# Swapping side chains on a minibinder for a Helicobacter pylori toxin

The target is an addiction module toxin of the RelE/StbE family from Helicobacter pylori.

Target sequence: MLLNGFDDSVLKEVILTLRKKEPLPPPFKDHALKGIWKPYRECHIKPDILLVYLVKDDELILVRLGSHSELF

Starting binder: MPSEEEKRRRKAVEEIIEKYKKIMEEILGKKRSPRKLANHFRALEIILESMLEEGKSPEEVEAKAREHLATFKAQ

This is the structural model for those sequences.
């Protein structure tokens, strides 16, 4: 479902890749966050939509999902 | 028959998905962006459907749905 013009299949690809514990392709710019955000990671579903997540105890936890200004 | 048990499990997971989407909508009402709410609905569906395909029990799926709701509420 494309509710804001963002491709639903991209979100699905990212989530399923992370659940398989496989590396995300480079365009997603997956990287560790620092400071108070440790040990969370973030990646770009699209240039303006970020997913902040954590993999803990073999489980994917979605922490925040939205634009940069909405999350930070 | 395995087919009937699989159908029951799928139906149970679909009901869990709908239950938690409704809870998220009710808790947040009009205070959140419709886009953010829709993103969280789709993320929930993707995770729980993946768990169903992996053979997870409805109980395991609902535990994950509760976790998703808790992180959603913390925002």
């Amino acid at each position: 479902m494309l509710l804001n013009g963002f491709d639903d299949s991209v979100l699905k690809e990212v989530i399923l890749t992370l659940r398989k514990k496989e590396p995300l392709p480079p365009p997603f710019k997956d990287h560790a966050l620092k400071g108070i955000w440790k040990p969370y990671r973030e990646c770009h579903i699209k240039p303006d939509i970020l997913l902040v997540y954590l993999v803990k105890d073999d489980e994917l936890i979605l922490v925040r999902l939205g634009s940069h200004s909405e999350l930070f | 028959m395995p087919s009937e048990e699989e159908k029951r499990r799928r139906k149970a997971v679909e009901e869990i998905i709908e239950k938690y989407k409704k809870i998220m909508e009710e808790i947040l009402g009009k205070k959140r962006s419709p886009r953010k709410l829709a993103n969280h609905f789709r993320a929930l569906e993707i995770i729980l459907e993946s768990m169903l395909e992996e053979g997870k029990s409805p109980e395991e799926v609902e535990a994950k749905a509760r976790e998703h709701l808790a992180t959603f509420k913390a925002q």

Every structure and change in binding described here is a computed prediction, unconfirmed by measurement.

## I46->V

Is I46->V favourable for binding?

Prediction: No, strongly unfavourable. In the binder's second helix, I46 rests against target L11, K12, I15 and L16. With valine, one carbon shorter, no reliable bound arrangement emerges. This starting design may need isoleucine's reach.

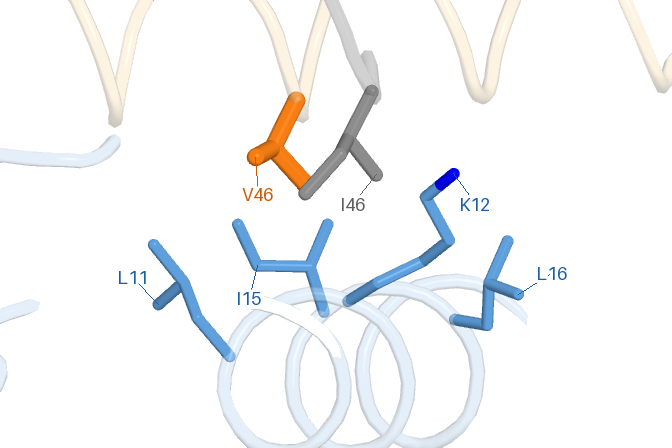
I46->V beside target L11, K12, I15 and L16, with the old side chain gray, the new orange and target residues blue. The close-ups each come from a single predicted structure, whose polar contacts are dashed; some don't hold up in repeat predictions, and the text doesn't count them.

## T71->V

Does T71->V improve affinity?

Prediction: Yes, and this variant becomes the current lead. In the binder's third helix, T71 grazes target I61, L62 and V63; valine grazes only L62. Binder A43 also gains contact with target L11. Trading a hydroxyl for a methyl may suit these nonpolar neighbours.

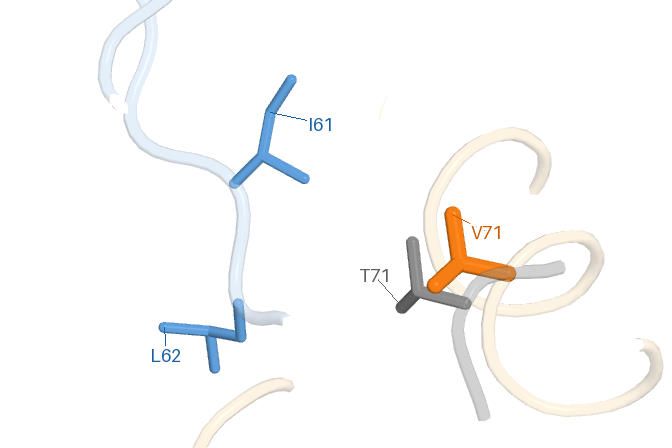
T71->V near target I61 and L62.

## I47->W

Is I47->W an improvement on the current lead?

Prediction: No, a large step backward. Binder I47, in the second helix, lies against target R19 and L62. Tryptophan leaves no dependable model of the complex, perhaps because its rings cannot fit there.

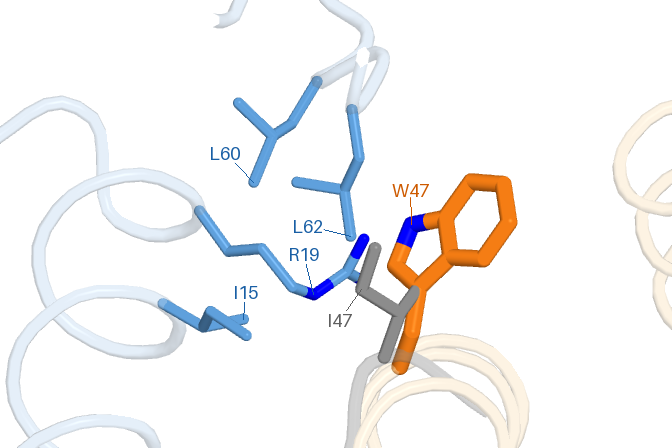
I47->W overlaid on the earlier pose, with target I15, R19, L60 and L62.

## A43->R

Does A43->R improve or worsen binding?

Prediction: It worsens it greatly. Binder A43, also in the second helix, touches target L11, while the arginine variant finds no convincing placement. A long, charged side chain probably clashes with this largely hydrophobic site.

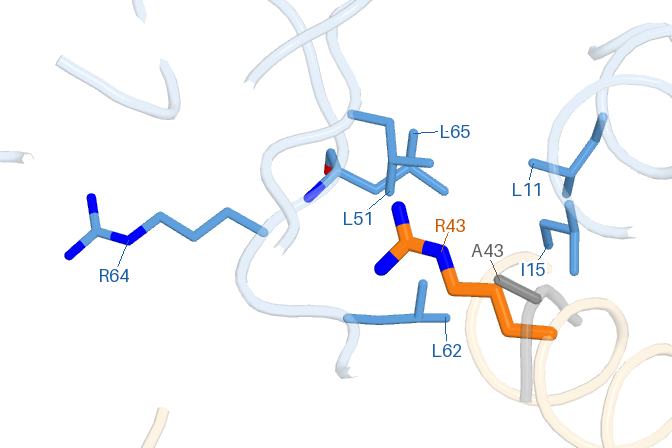
A43->R overlaid on the earlier pose, with target L11, I15, L51, L62, R64 and L65.

## R42->M

What is R42->M likely to do to binding?

Prediction: Diminish it sharply. Next door, binder R42 forms a salt bridge with target D8. Methionine has no charge to offer, and the bound arrangement becomes uncertain, suggesting that the pairing matters.

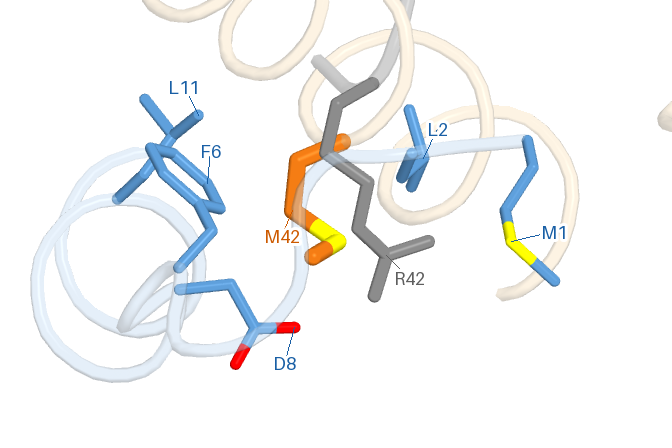
R42->M near target M1, L2, F6, D8 and L11.

## K36->R/I46->V

Is K36->R/I46->V beneficial, detrimental or neutral?

Prediction: Detrimental. In the binder's second helix, K36 brushes target L65 and E70, whereas arginine sits near the similarly charged target R64. Binder V46 keeps target K12 and I15 but loses L11. Repulsion, thinner packing or both could be responsible.

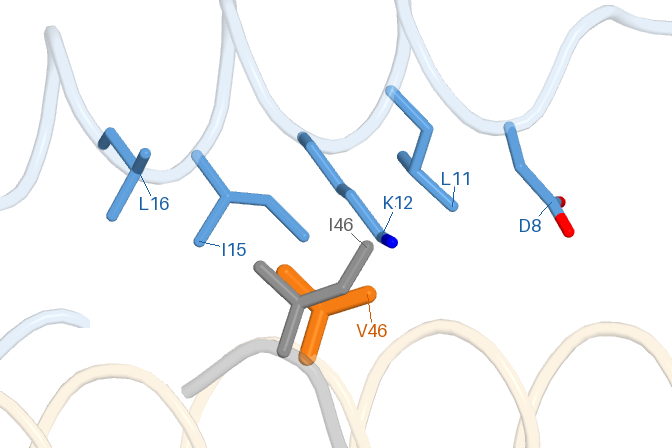
I46->V with target D8, L11, K12, I15 and L16.

## H68->Y

Is H68->Y a favourable change?

Prediction: No, unfavourable. In the binder's third helix, H68 contacts target I61 and L62 and hydrogen-bonds to the L62 backbone. Tyrosine keeps only the packing against L62. The larger ring may fit this strand less well.

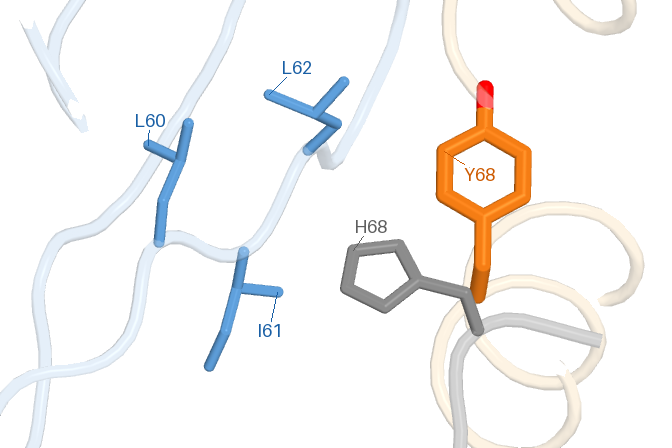
H68->Y beside target L60, I61 and L62.

## R35->M/A43->M

Does R35->M/A43->M improve affinity?

Prediction: Yes, greatly, making this the current lead. The binder shifts, and its M43 lies along target L62, V63, R64 and L65, where alanine touched L11. Earlier in that helix, position 35 gives up target N4 and just brushes E70. Binder N39 gains a hydrogen bond to the target L65 backbone. Flexible, nonpolar M43 plausibly fills spare room, though neither swap can be credited alone.

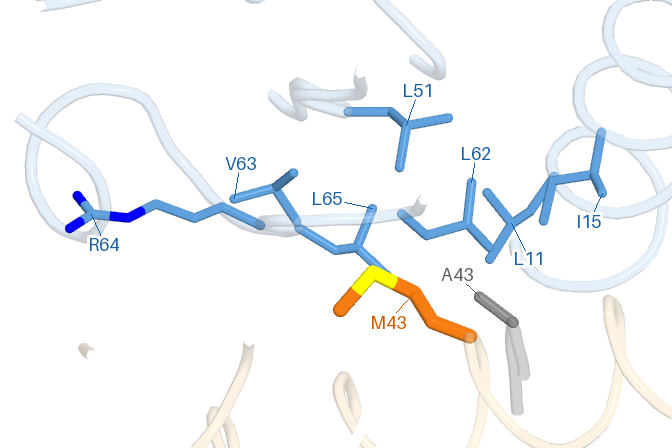
A43->M among target L11, I15, L51, L62, V63, R64 and L65.

## N39->S

Does N39->S improve on the current lead?

Prediction: No, a step backward. Serine at this second-helix position still touches target L65 but loses asparagine's hydrogen bond to its backbone, probably for lack of reach. Binder K36 also approaches the positive target R64.

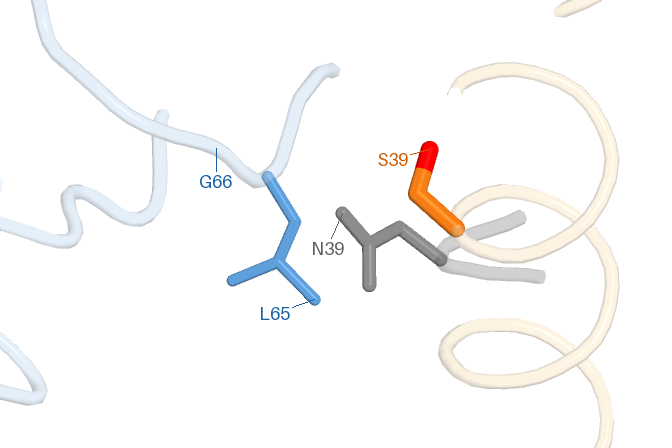
N39->S next to target L65 and G66.

## H68->Y

With both methionines present, does H68->Y improve or worsen binding?

Prediction: It worsens it. Tyrosine now keeps the hydrogen bond to target L62 but again loses I61. Binder E67 also loses I61, and binder K64 loses its hydrogen bond to the target L60 backbone. Poorer seating on this strand would explain both tyrosine results.

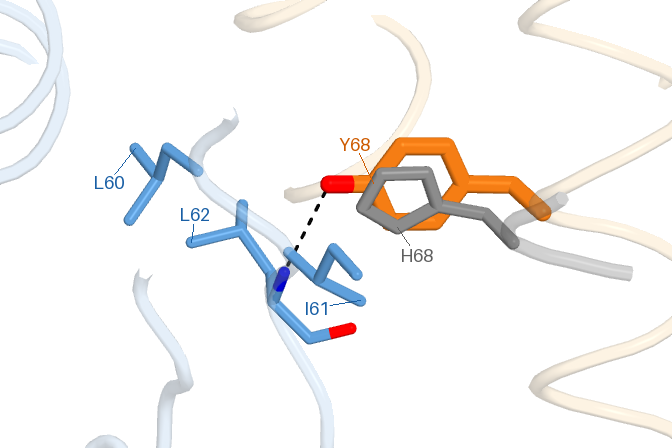
H68->Y with target L60, I61 and L62.

## I46->D

What is I46->D likely to do to binding?

Prediction: Diminish it severely. Binder I46 nestles against target L11, K12 and I15; with aspartate, no trustworthy complex emerges. Burying a charge against nonpolar side chains is probably too costly, even with K12 nearby.

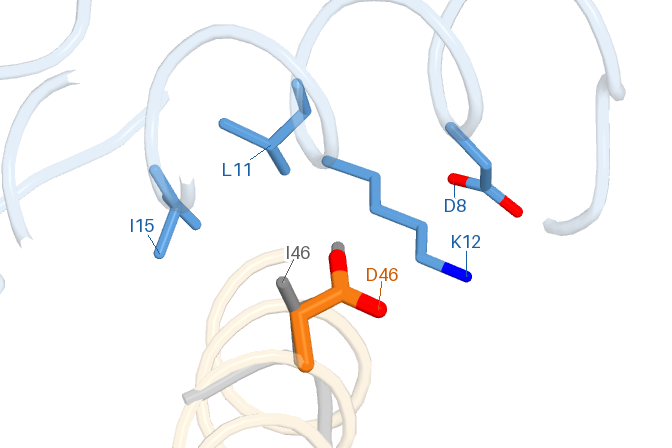
I46->D overlaid on the earlier pose, with target D8, L11, K12 and I15.

## N39->E/E53->M

Which label fits N39->E/E53->M: beneficial, detrimental or neutral?

Prediction: Strongly detrimental. Binder E39 still touches target L65 but, like serine, loses the backbone hydrogen bond. It also sits near the negative target E70. Further along the helix, E53 grazes target K12, while methionine makes no lasting contact. The chemistry points toward position 39, but either swap may contribute.

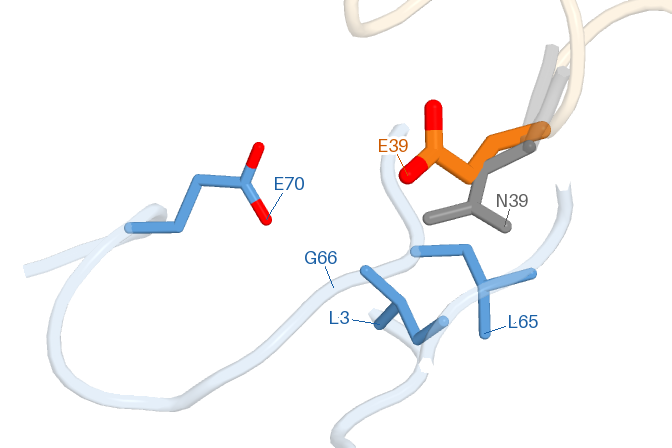
N39->E near target L3, L65, G66 and E70.

## I46->V/E67->Q

Is I46->V/E67->Q favourable for binding?

Prediction: Neutral, so the current lead stays. Binder V46 here retains target L11, K12 and I15. In the third helix, Q67 keeps target I61 and replaces a like-charge encounter with target E59 by a hydrogen bond. This lead may tolerate valine better, or glutamine may offset its cost.

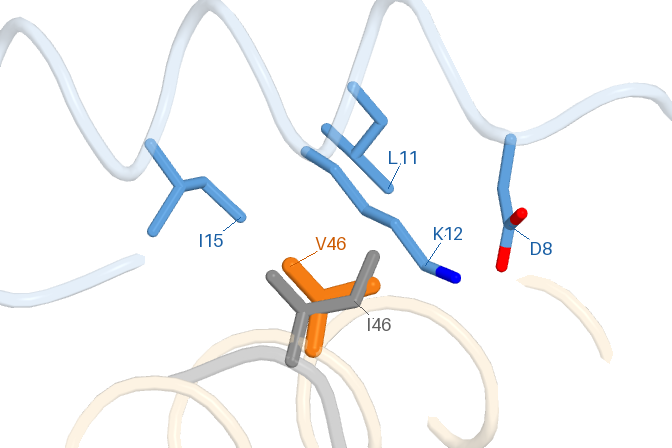
I46->V against target D8, L11, K12 and I15.

## M43->E

Does M43->E improve affinity?

Prediction: No, affinity drops steeply. Binder M43 covers target L62 through L65, whereas glutamate yields no credible bound structure. Together with the arginine result, this suggests that the site dislikes either charge.

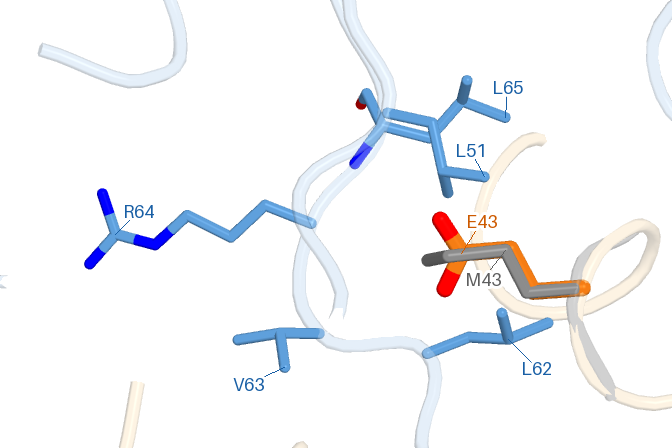
M43->E overlaid on the earlier pose, with target L51, L62, V63, R64 and L65.

## R42->V

Is R42->V an improvement on the current lead?

Prediction: No, a step backward. Binder R42 touches target D8 and pairs with its charge; valine merely skims target L3, D8 and L11. As with methionine, losing the salt bridge is the likely cost.

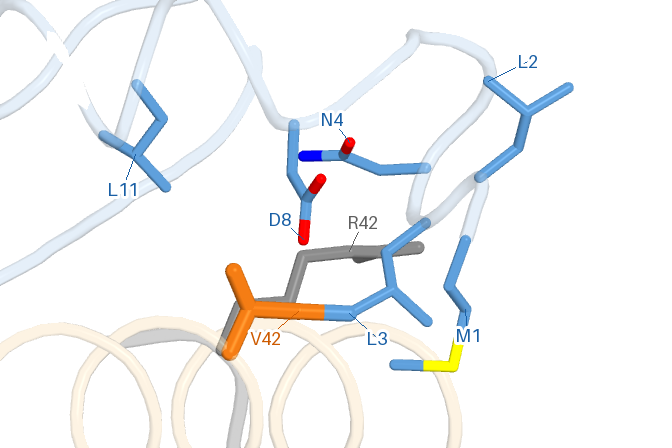
R42->V near target M1, L2, L3, N4, D8 and L11.

## S50->V

Does S50->V improve or worsen binding?

Prediction: It improves it, and this becomes the current lead. In the binder's second helix, serine's hydrogen bond to target R19 gives way to valine packing against target K12 and L16. Binder M51 gains contact with R19, and binder I46 with target D8. The added packing seems to outweigh both the lost bond and the approach of positive binder K56 to R19.

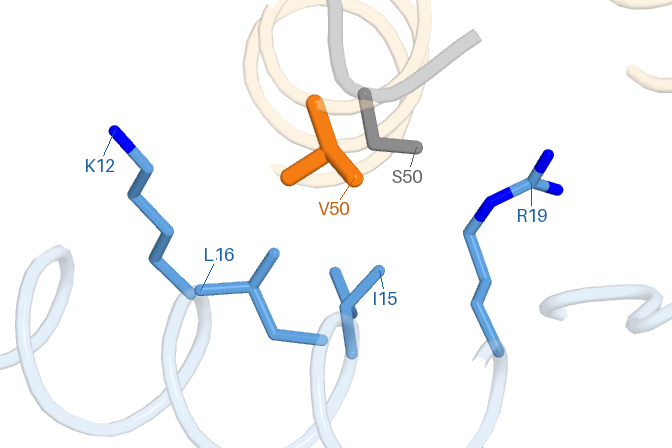
S50->V beside target K12, I15, L16 and R19.

## E6->Q

What is E6->Q likely to do to binding?

Prediction: Likely nothing, and the current lead stays. In the binder's first helix, neither glutamate nor glutamine holds a contact with the target, which probably explains the indifference.

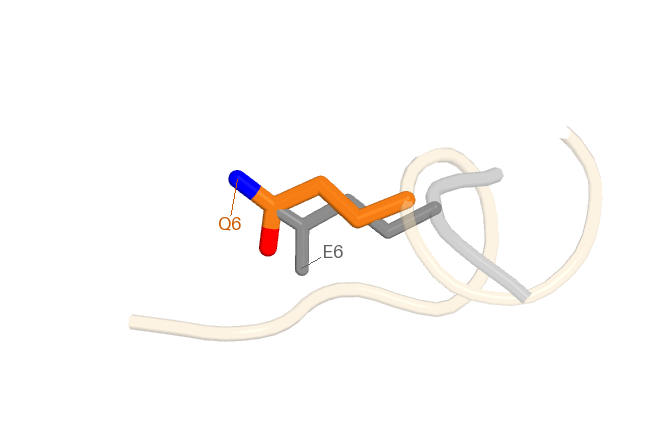
E6->Q, with no target residue close enough to draw.

## What this target wants from a binder

The best design carries R35->M/A43->M/S50->V/T71->V. It is predicted to bind far better than the start, with a confidently modelled interface.

Final binder: MPSEEEKRRRKAVEEIIEKYKKIMEEILGKKRSPMKLANHFRMLEIILEVMLEEGKSPEEVEAKAREHLAVFKAQ

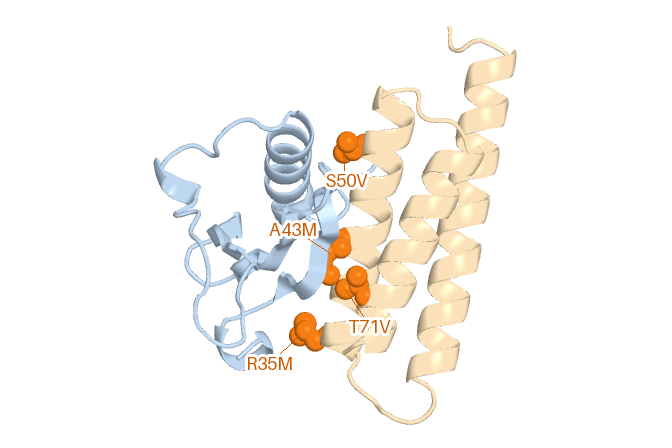
The final complex, with the target pale blue, the binder pale orange and side chains that differ from the start as orange spheres.

The predictions favour a nonpolar face on the binder's second helix. M43, introduced together with M35, covers target L62 through L65, and I47 also meets L62. I46 and V50 cover the target helix from D8 to L16. On the third helix, valine is preferred to threonine at 71, near target V63, and histidine to tyrosine at 68.

Around this core, they favour keeping binder R42 paired with target D8, and binder N39 hydrogen-bonded to the target L65 backbone. The final model also has salt bridges from binder E53, E54 and K64 to target K12, R19 and E59 respectively, and hydrogen bonds from binder Q75 to target V63 and R64, though no variant isolates their value.

The predictions argue against either charge at binder position 43, aspartate at 46, tryptophan at 47, nonpolar replacements for R42 and swaps that break the N39 hydrogen bond. Isoleucine is the safer choice at 46, since valine is tolerated only in a later lead and alongside Q67.